Side-chain substitutions in a nanobody against a bacterial methyltransferase

Target, a bacterial methyltransferase (possibly one domain of it): MSNDTATATTTQSTWVASGPAGAVGSIHRTGDGFAIRVGREADYHGAYPTLDVAKRAMHAALGPGADRPEFTEH

Starting nanobody: QVQLVESGGGLVQAGGSLRLACIASGRYFVLYDVAWFRQAPGKEREFVAAIEWDGLKTYYGESVKGRFTISRDNAKNTVYLQMNRLKPEDTAVYFCAARQPTSLSPRDESAYSFWGQGTQVTVSS

Predicted complex (target, then binder):
Amino acid sequence: MSNDTATATTTQSTWVASGPAGAVGSIHRTGDGFAIRVGREADYHGAYPTLDVAKRAMHAALGPGADRPEFTEH
Amino acid sequence: QVQLVESGGGLVQAGGSLRLACIASGRYFVLYDVAWFRQAPGKEREFVAAIEWDGLKTYYGESVKGRFTISRDNAKNTVYLQMNRLKPEDTAVYFCAARQPTSLSPRDESAYSFWGQGTQVTVSS
């Protein structure tokens, strides 16, 4: 059975993580979950099961003591 | 890219203990799931234990459950395997392996993209 593709295609799923000095990475929804890119890395990492888990992974990658980034959907 | 080096292998009498370390280099090791596999001569490689990137979930092969403990120290980029009450059948080369988080089983060796060269563990009777 086909789903209503108009609803599915309107969801674009990129979140930019921002720290005090600007962007520190991004999260992209993929077919298997959420992938992250930290800093200026060329490649995305992983397939995290939820956006909240991907946000935790981004925060962890910034290192001990780093403030949690602000995430903005684009 | 992650590079992995195992250490801590050696010769031990049955009933003894060893602690293996999987020491990583490369950026963002904190984001990788890590597992230990082992291979005895003439046998297929078998799953030993795994720990997820955030340390919240661990997994053990049935033959080692209750005797082995996997842990991680992200400040040192290291995953440990504490092996207690060792038996001669634990004799093998032990490999650590790392993967980006994925939906594949943590026991599935094909899910792991980065592998160390292995460290020999020999348990004498």
């Amino acid at each position: 059975m086909s789903n209503d593709t108009a609803t599915a295609t309107t969801t674009q799923s990129t979140w930019v993580a921002s720290g005090p000095a600007g962007a520190v990475g991004s999260i992209h929804r993929t077919g298997d979950g959420f992938a992250i890119r930290v800093g200026r890395e060329a490649d995305y990492h992983g397939a995290y099961p939820t956006l909240d888990v991907a946000k935790r992974a981004m925060h962890a990658a910034l290192g001990p003591g780093a403030d949690r980034p602000e995430f903005t959907e684009h | 890219q992650v590079q992995l080096v195992e250490s801590g292998g050696g010769l031990v009498q049955a009933g003894g203990s060893l602690r293996l370390a999987c020491i990583a280099s490369g950026r963002y090791f904190v984001l990788y799931d890590v597992a230990w596999f082992r291979q005895a001569p003439g046998k297929e490689r078998e799953f030993v234990a795994a720990i997820e990137w955030d340390g919240l979930k661990t997994y053990y092969g049935e033959s080692v459950k209750g005797r082995f403990t996997i842990s991680r120290d992200n400040a040192k980029n290291t995953v440990y395997l504490q092996m207690n009450r060792l038996k001669p059948e634990d004799t093998a080369v032990y490999f650590c392996a790392a993967r980006q988080p994925t939906s594949l089983s943590p026991r599935d060796e094909s899910a792991y993209s980065f592998w160390g060269q292995g460290t020999q563990v020999t348990v004498s009777s």

The site includes a target helix bearing Val53, Arg56, Ala57, Ala60 and Ala61, the strand residues Ile36 and Val38, and loops bearing Asp32, Gly39 to Glu41, and His45 to Tyr48. The nanobody meets it with all three binding loops, CDR1, CDR2 and CDR3. Numbering is sequential along each chain and follows no antibody scheme.

Every structure and binding effect described here is computed, not measured. Each candidate is made from and compared with the parent, the best design so far.

Candidate 1. The binder receives glutamate in place of Tyr28 and methionine in place of Leu31, both in CDR1. Tyr28 lies against target Val38, Glu41 and Ala61; Leu31 touches target Ile36, His45, Ala57 and Ala61, and its backbone hydrogen-bonds to His45. For predicted binding, the pair is strongly detrimental. No reliable pose emerges, though a carboxylate beside target Glu41 is a plausible liability.

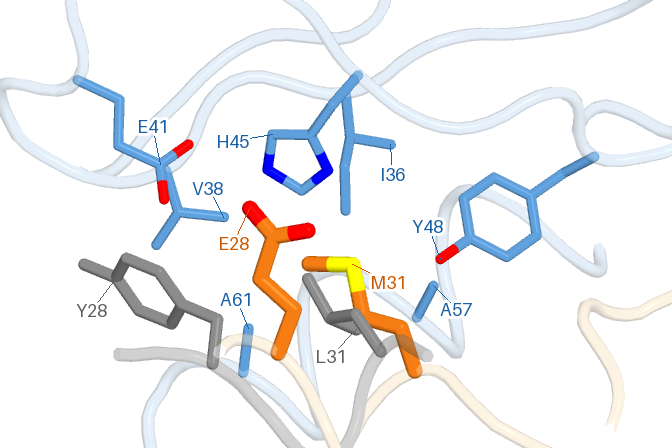
Binder substitutions Tyr28 to glutamate and Leu31 to methionine near target Val38, Glu41, His45 and Ala61, with old side chains gray, new ones orange and target residues blue. Here and below, any dashes link polar atoms that lie close in one sampled model; only those that persist from model to model count as bonds in the text.

Candidate 2. Leucine goes in place of Tyr28, which rests on target Val38, Glu41 and Ala61, and asparagine in place of CDR3 Thr102, which grazes target Ala47. Binding rises, according to the model, and this candidate becomes the parent. Leu28 keeps the contacts with Val38 and Ala61, while Asn102 remains peripheral. An aliphatic side chain may suit this nonpolar patch, although the two effects cannot be separated.

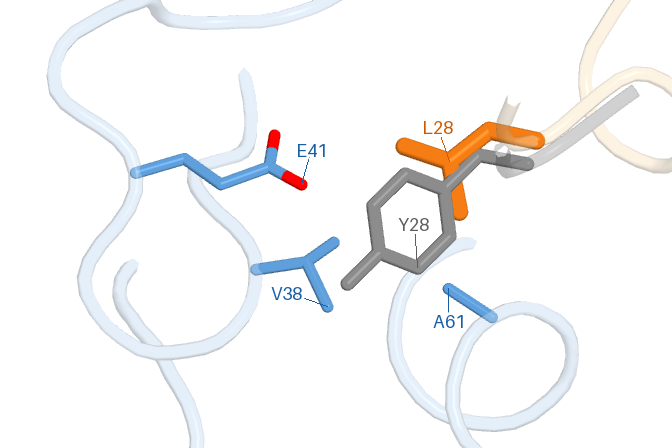
Leucine in place of binder Tyr28, beside target Val38, Glu41 and Ala61.

Candidate 3. CDR3 takes leucine in place of Pro101 and tryptophan in place of Tyr112. Pro101 touches target Tyr48 and makes a backbone-to-backbone hydrogen bond with target Ala47; Tyr112 has no persistent contact. Predicted affinity turns out much lower. Leu101 preserves proline's interactions and Trp112 stays clear of the target, so the contacts do not explain the loss.

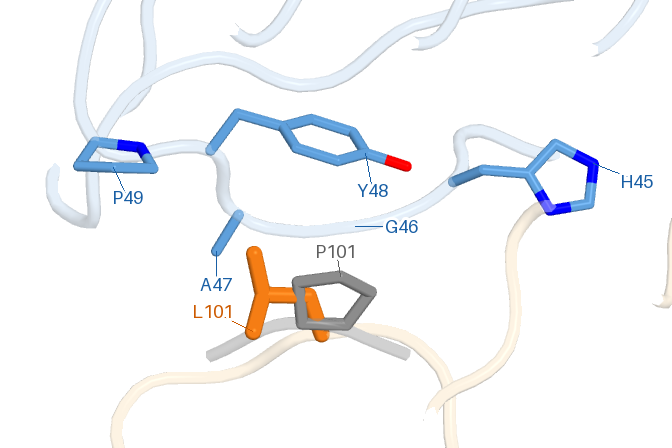
Leucine in place of binder Pro101, along target His45 to Pro49.

Candidate 4. Leucine is put in place of Pro101, the partner of target Ala47 and Tyr48, and threonine in place of Asn102, at the fringe of Ala47. Modelled binding deteriorates sharply, with no dependable pose. Since the starting design accommodates Thr102, suspicion falls on leucine in this setting, perhaps because the loop loses proline's rigidity.

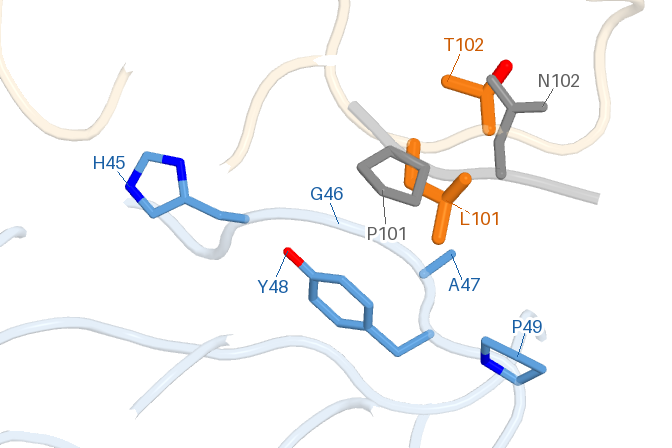
Leucine and threonine in place of binder Pro101 and Asn102, near target Ala47 and Tyr48.

Candidate 5. This candidate has phenylalanine in place of CDR2 Trp53 and leucine in place of CDR3 Gln100. Trp53 covers target Tyr48, Arg56 and Ala57; Gln100 lies against target His45 and hydrogen-bonds to it and to the Gly46 backbone. Binding is predicted to be far weaker, and the pose is uncertain. Phenylalanine offers less surface and leucine's side chain cannot hydrogen-bond, so either could be responsible.

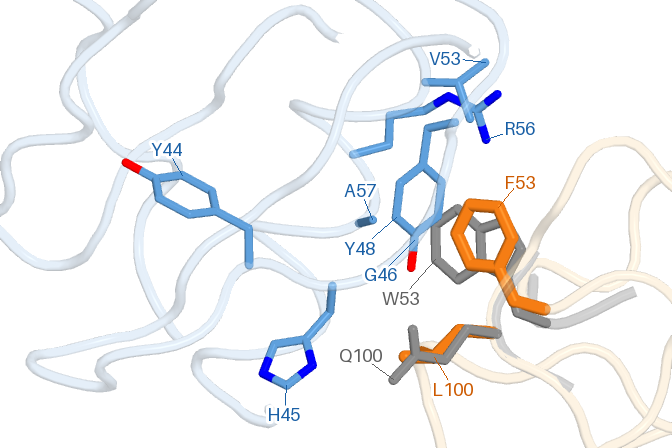
Phenylalanine and leucine in place of binder Trp53 and Gln100, near target His45, Tyr48 and Arg56.

Candidate 6. Valine stands in place of Leu28, which touches target Val38 and Ala61, and asparagine in place of Gln100, which bonds to target His45 and Gly46. Against the parent, the variant is expected to bind much more weakly. It finds no convincing placement. Each substitution keeps the chemistry but shortens the side chain, suggesting that reach matters.

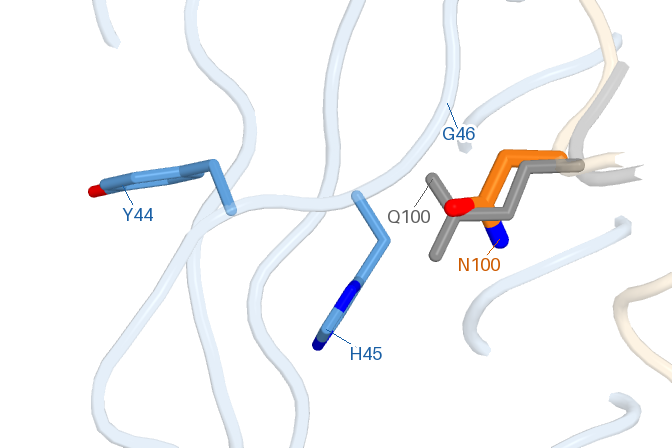
Asparagine in place of binder Gln100, beside target Tyr44, His45 and Gly46.

Candidate 7. The substitutions are tyrosine in place of CDR2 Asp54, which forms a salt bridge with target Arg56, and serine in place of Gln100, the partner of target His45 and Gly46. Their predicted effect on binding is highly detrimental. The complex cannot be modelled with confidence. Tyrosine lacks the charge for the bridge, and serine is probably too short to replace glutamine.

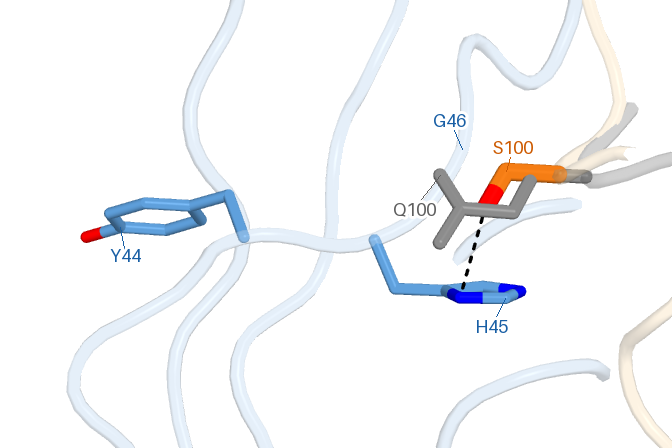
Serine in place of binder Gln100, beside target Tyr44, His45 and Gly46.

Candidate 8. Valine is tried in place of Trp53, which spans target Tyr48, Arg56 and Ala57, with serine in place of Gln100, next to target His45 and Gly46. Binding drops steeply in the model, and no pose is trustworthy. Shrinking both side chains presumably leaves gaps at the interface.

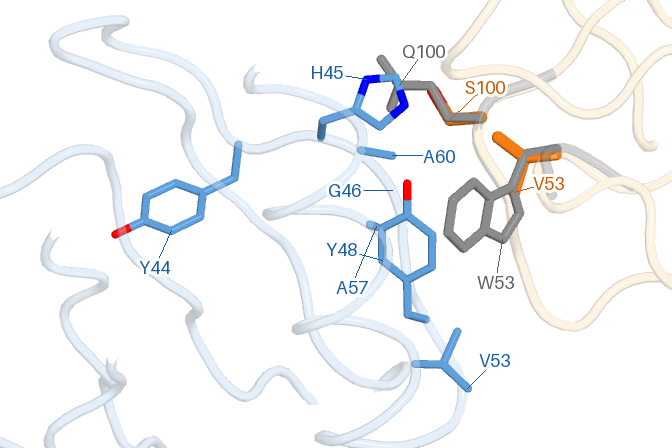
Valine and serine in place of binder Trp53 and Gln100, laid onto the parent's pose near target His45, Tyr48 and Ala57.

Candidate 9. CDR3 receives arginine in place of Gln100, which bonds to target His45 and Gly46, and leucine in place of Pro101, which meets target Ala47 and Tyr48. Computed affinity turns out higher, making this the parent. Arg100 gives up glutamine's hydrogen bonds but still lies on His45 and forms a salt bridge with target Glu41. Binder Arg27 loses its own bridge to Glu41, while binder Leu28 gains contact there. Leu101 keeps proline's interactions and also presses against Ala47. Since Leu101 fares badly in candidates 3 and 4, arginine's length and charge probably drive the gain or make leucine acceptable.

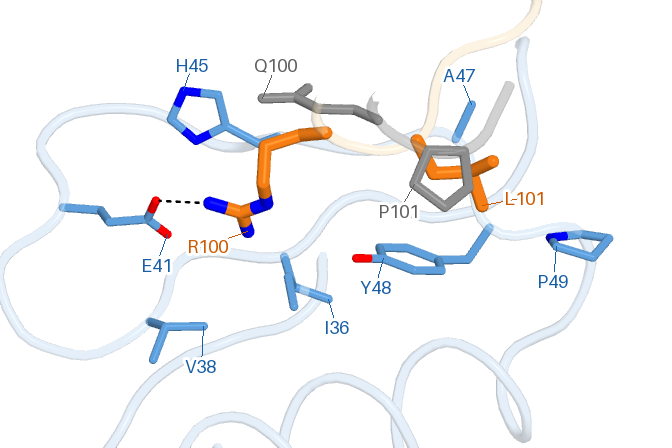
Arginine and leucine in place of binder Gln100 and Pro101, near target Glu41, His45, Ala47 and Tyr48.

Candidate 10. Alanine goes in place of Leu28, which touches target Val38, Glu41 and Ala61, and tyrosine in place of Arg100, which bridges to Glu41 and rests on target His45. Predicted binding deteriorates greatly. Ala28 makes no lasting contact, Tyr100 retains only His45, and binder Leu101 no longer presses against target Ala47. Lost nonpolar packing and the lost charge pair probably both contribute.

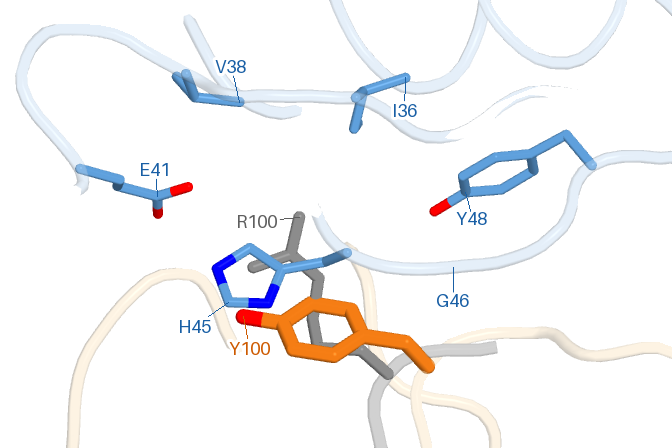
Tyrosine in place of binder Arg100, near target Glu41 and His45.

Candidate 11. CDR1 takes tyrosine in place of Leu28, on target Val38, Glu41 and Ala61, and phenylalanine in place of Leu31, now on target Ala57 and Ala61. Modelled binding is much weaker, without a credible pose. Tyr28 fits in the starting design, so Phe31, or the two rings together, may crowd the target helix.

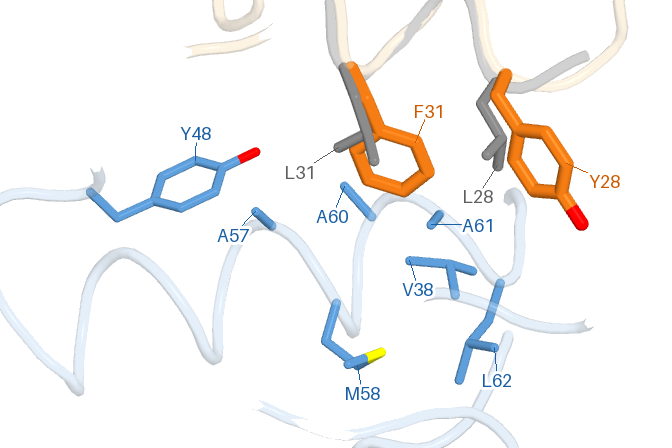
Tyrosine and phenylalanine in place of binder Leu28 and Leu31, laid onto the parent's pose near target Val38, Ala57 and Ala61.

Candidate 12. Phenylalanine is put in place of Trp53, over target Tyr48, Arg56 and Ala57, and leucine in place of Arg100, the partner of target Glu41 and His45. Compared with the parent, the variant is predicted to bind far less tightly. Its placement is unresolved. Leucine cannot form the salt bridge, which leaves the cost of the smaller ring unknown.

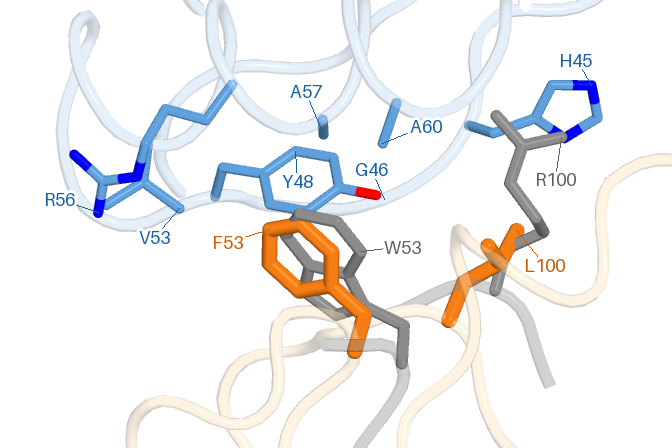
Phenylalanine and leucine in place of binder Trp53 and Arg100, near target His45, Tyr48 and Arg56.

Candidate 13. The binder carries glutamine in place of Leu31, which touches target Ala57 and Ala61, and valine in place of Asp54, which pairs with target Arg56. As far as computed binding goes, this is very detrimental, and no firm pose results. The likely difficulty is reversed polarity: an amide where the helix offers methyl groups, and a hydrocarbon where it offers a charge.

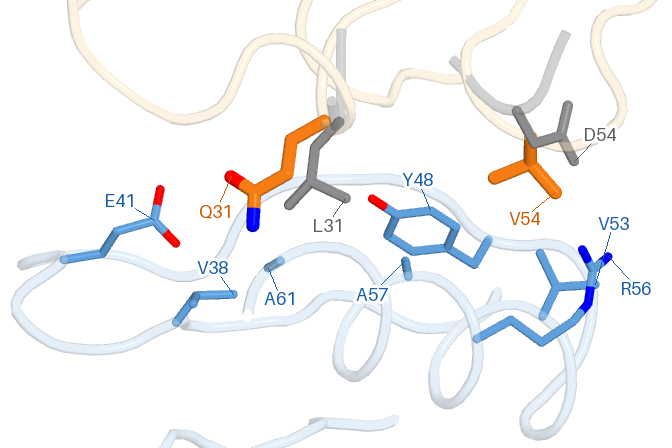
Glutamine and valine in place of binder Leu31 and Asp54, laid onto the parent's pose near target Arg56, Ala57 and Ala61.

Candidate 14. Tyrosine is tried in place of CDR1 Val30, which rests on target Ala60, with tryptophan in place of Arg100, which meets target Glu41 and His45. Binding falls markedly, by the model's account, leaving the pose in doubt. The salt bridge is no longer possible, and either ring may be too bulky.

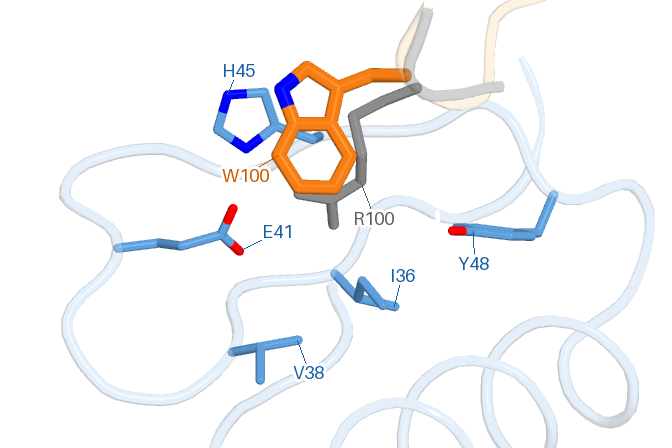
Tryptophan in place of binder Arg100, laid onto the parent's pose near target Val38, Glu41 and His45.

Candidate 15. This candidate has tyrosine in place of Val30, against target Ala60, and glutamine in place of Leu101, against target Ala47 and Tyr48. Predicted affinity comes out far lower, with no reliable structure for the complex. Arg100 is retained this time, so crowding at position 30 or polarity at position 101 may be enough to upset the fit.

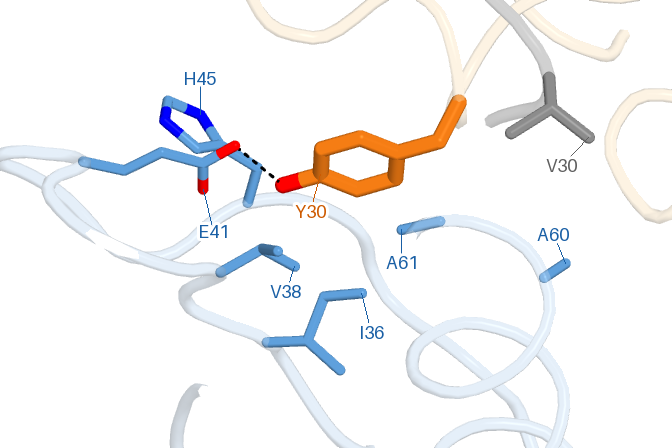
Tyrosine in place of binder Val30, with target Val38, Ala60 and Ala61.

Candidate 16. Phenylalanine stands in place of Leu28, which touches target Val38, Glu41 and Ala61, and tyrosine in place of Trp53, which covers target Tyr48, Arg56 and Ala57. Expected binding deteriorates severely, and the binder has no well-defined placement. Because position 28 can hold a ring in the starting design, the loss of tryptophan's broad face is the likelier cause.

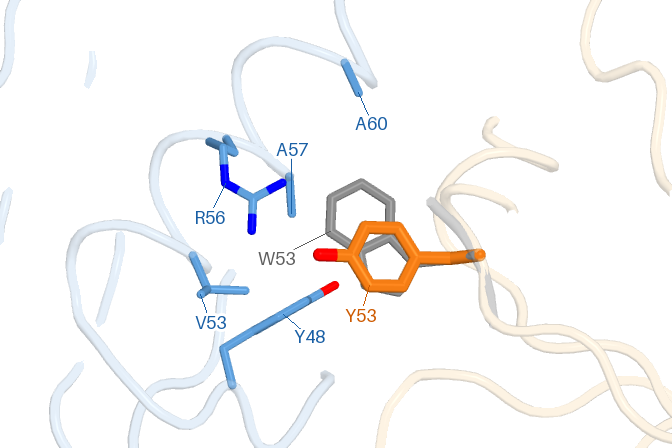
Tyrosine in place of binder Trp53, laid onto the parent's pose near target Tyr48, Arg56 and Ala57.

Candidate 17. The substitutions are tyrosine in place of CDR1 Arg27 and tryptophan in place of CDR3 Tyr112; neither old residue holds a consistent contact in the parent. Predicted binding is stronger, and the candidate becomes the parent. Tyr27 lies against target Arg40, while Trp112 still stays off the target. An aromatic ring plausibly suits an arginine neighbor better than another positive charge does, though an indirect contribution from Trp112 cannot be excluded.

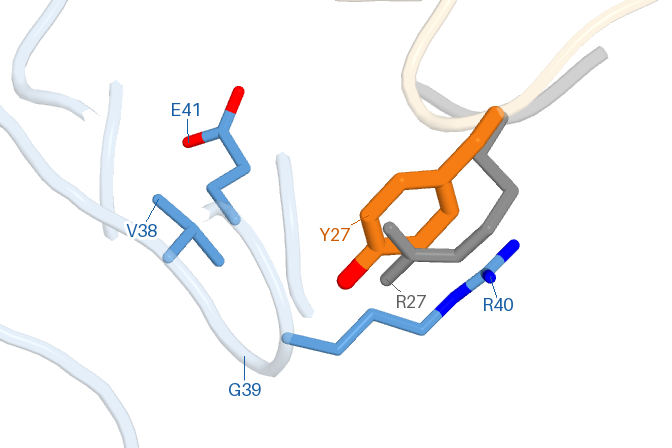
Tyrosine in place of binder Arg27, beside target Val38 to Glu41.

Candidate 18. CDR3 receives histidine in place of Arg100, the partner of target Glu41 and His45, and phenylalanine in place of Ser103, which touches and hydrogen-bonds to target Asp32. Set against the parent, the variant binds much more weakly in the model. His100 touches and hydrogen-bonds to His45 but forms no salt bridge, and Phe103 meets Asp32 without a hydrogen bond. Contact with Glu41 passes from binder Leu28 to Tyr27. The new interactions apparently cannot repay the loss of polar partners for the two carboxylates.

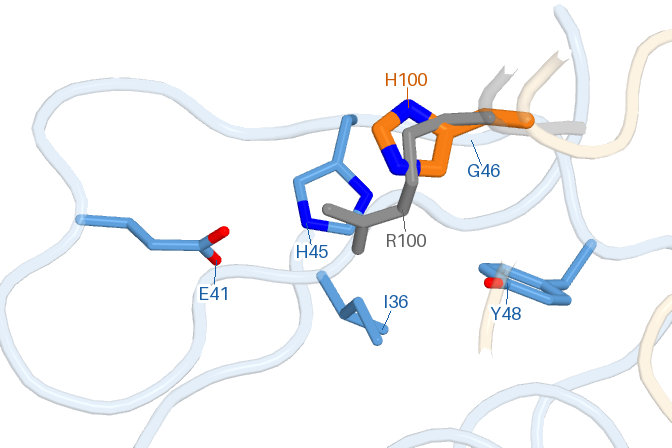
Histidine in place of binder Arg100, near target Glu41, His45 and Gly46.

Candidate 19. Asparagine goes in place of Tyr27, which lies on target Arg40, and tyrosine in place of Arg100, which engages target Glu41 and His45. For predicted binding, the combination is strongly detrimental. Asn27 has no stable contact, Tyr100 keeps only His45, and the pose shifts. Releasing the packing on Arg40 and the bridge to Glu41 together probably loosens the hold on that target loop.

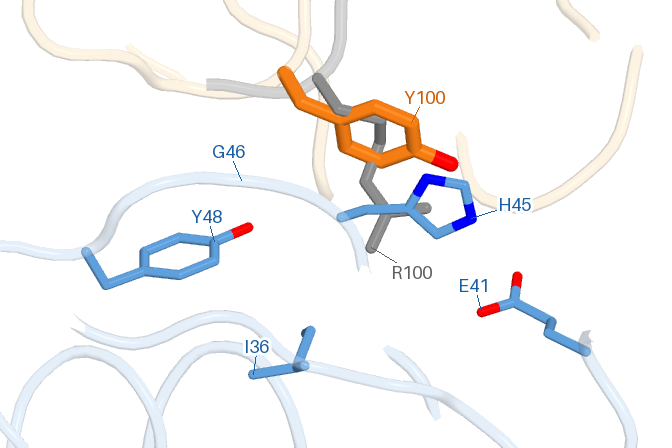
Tyrosine in place of binder Arg100, with target Ile36, Glu41 and His45.

The best design overall is candidate 17: QVQLVESGGGLVQAGGSLRLACIASGYLFVLYDVAWFRQAPGKEREFVAAIEWDGLKTYYGESVKGRFTISRDNAKNTVYLQMNRLKPEDTAVYFCAARRLNSLSPRDESAWSFWGQGTQVTVSS

It differs from the start by Tyr27, Leu28, Arg100, Leu101, Asn102 and Trp112. Its predicted binding is far better, and its interface is modelled with confidence.

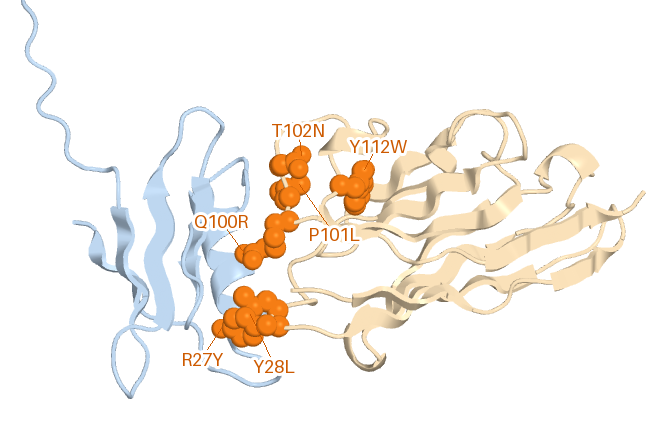
The final complex, with the target pale blue, the binder pale orange and side chains that differ from the start as orange spheres.

The predictions favor a binder that combines nonpolar packing with well-placed charges. In CDR1, they favor an aromatic residue at 27 against target Arg40, leucine at 28 on target Val38, Glu41 and Ala61, and the aliphatic Val30 and Leu31 against the alanines of the target helix. In CDR2, they favor broad Trp53 across target Tyr48, Arg56 and Ala57, with acidic Asp54 paired to Arg56. In CDR3, they favor long, positive Arg100 reaching target Glu41 past His45, and small, polar Ser103 at target Asp32. Position 101 supplies a backbone bond to target Ala47 and nonpolar contact with Tyr48, with leucine favored only alongside Arg100.

The choices to avoid are short, aliphatic or aromatic replacements at 100, smaller residues at 53, loss of charge at 54, a small or acidic residue at 28, rings at 30, 31 or 103, and glutamine at 31 or 101. Because every candidate changes two positions, these preferences are inferences from pairs, and a substitution's predicted worth can depend on its neighbors.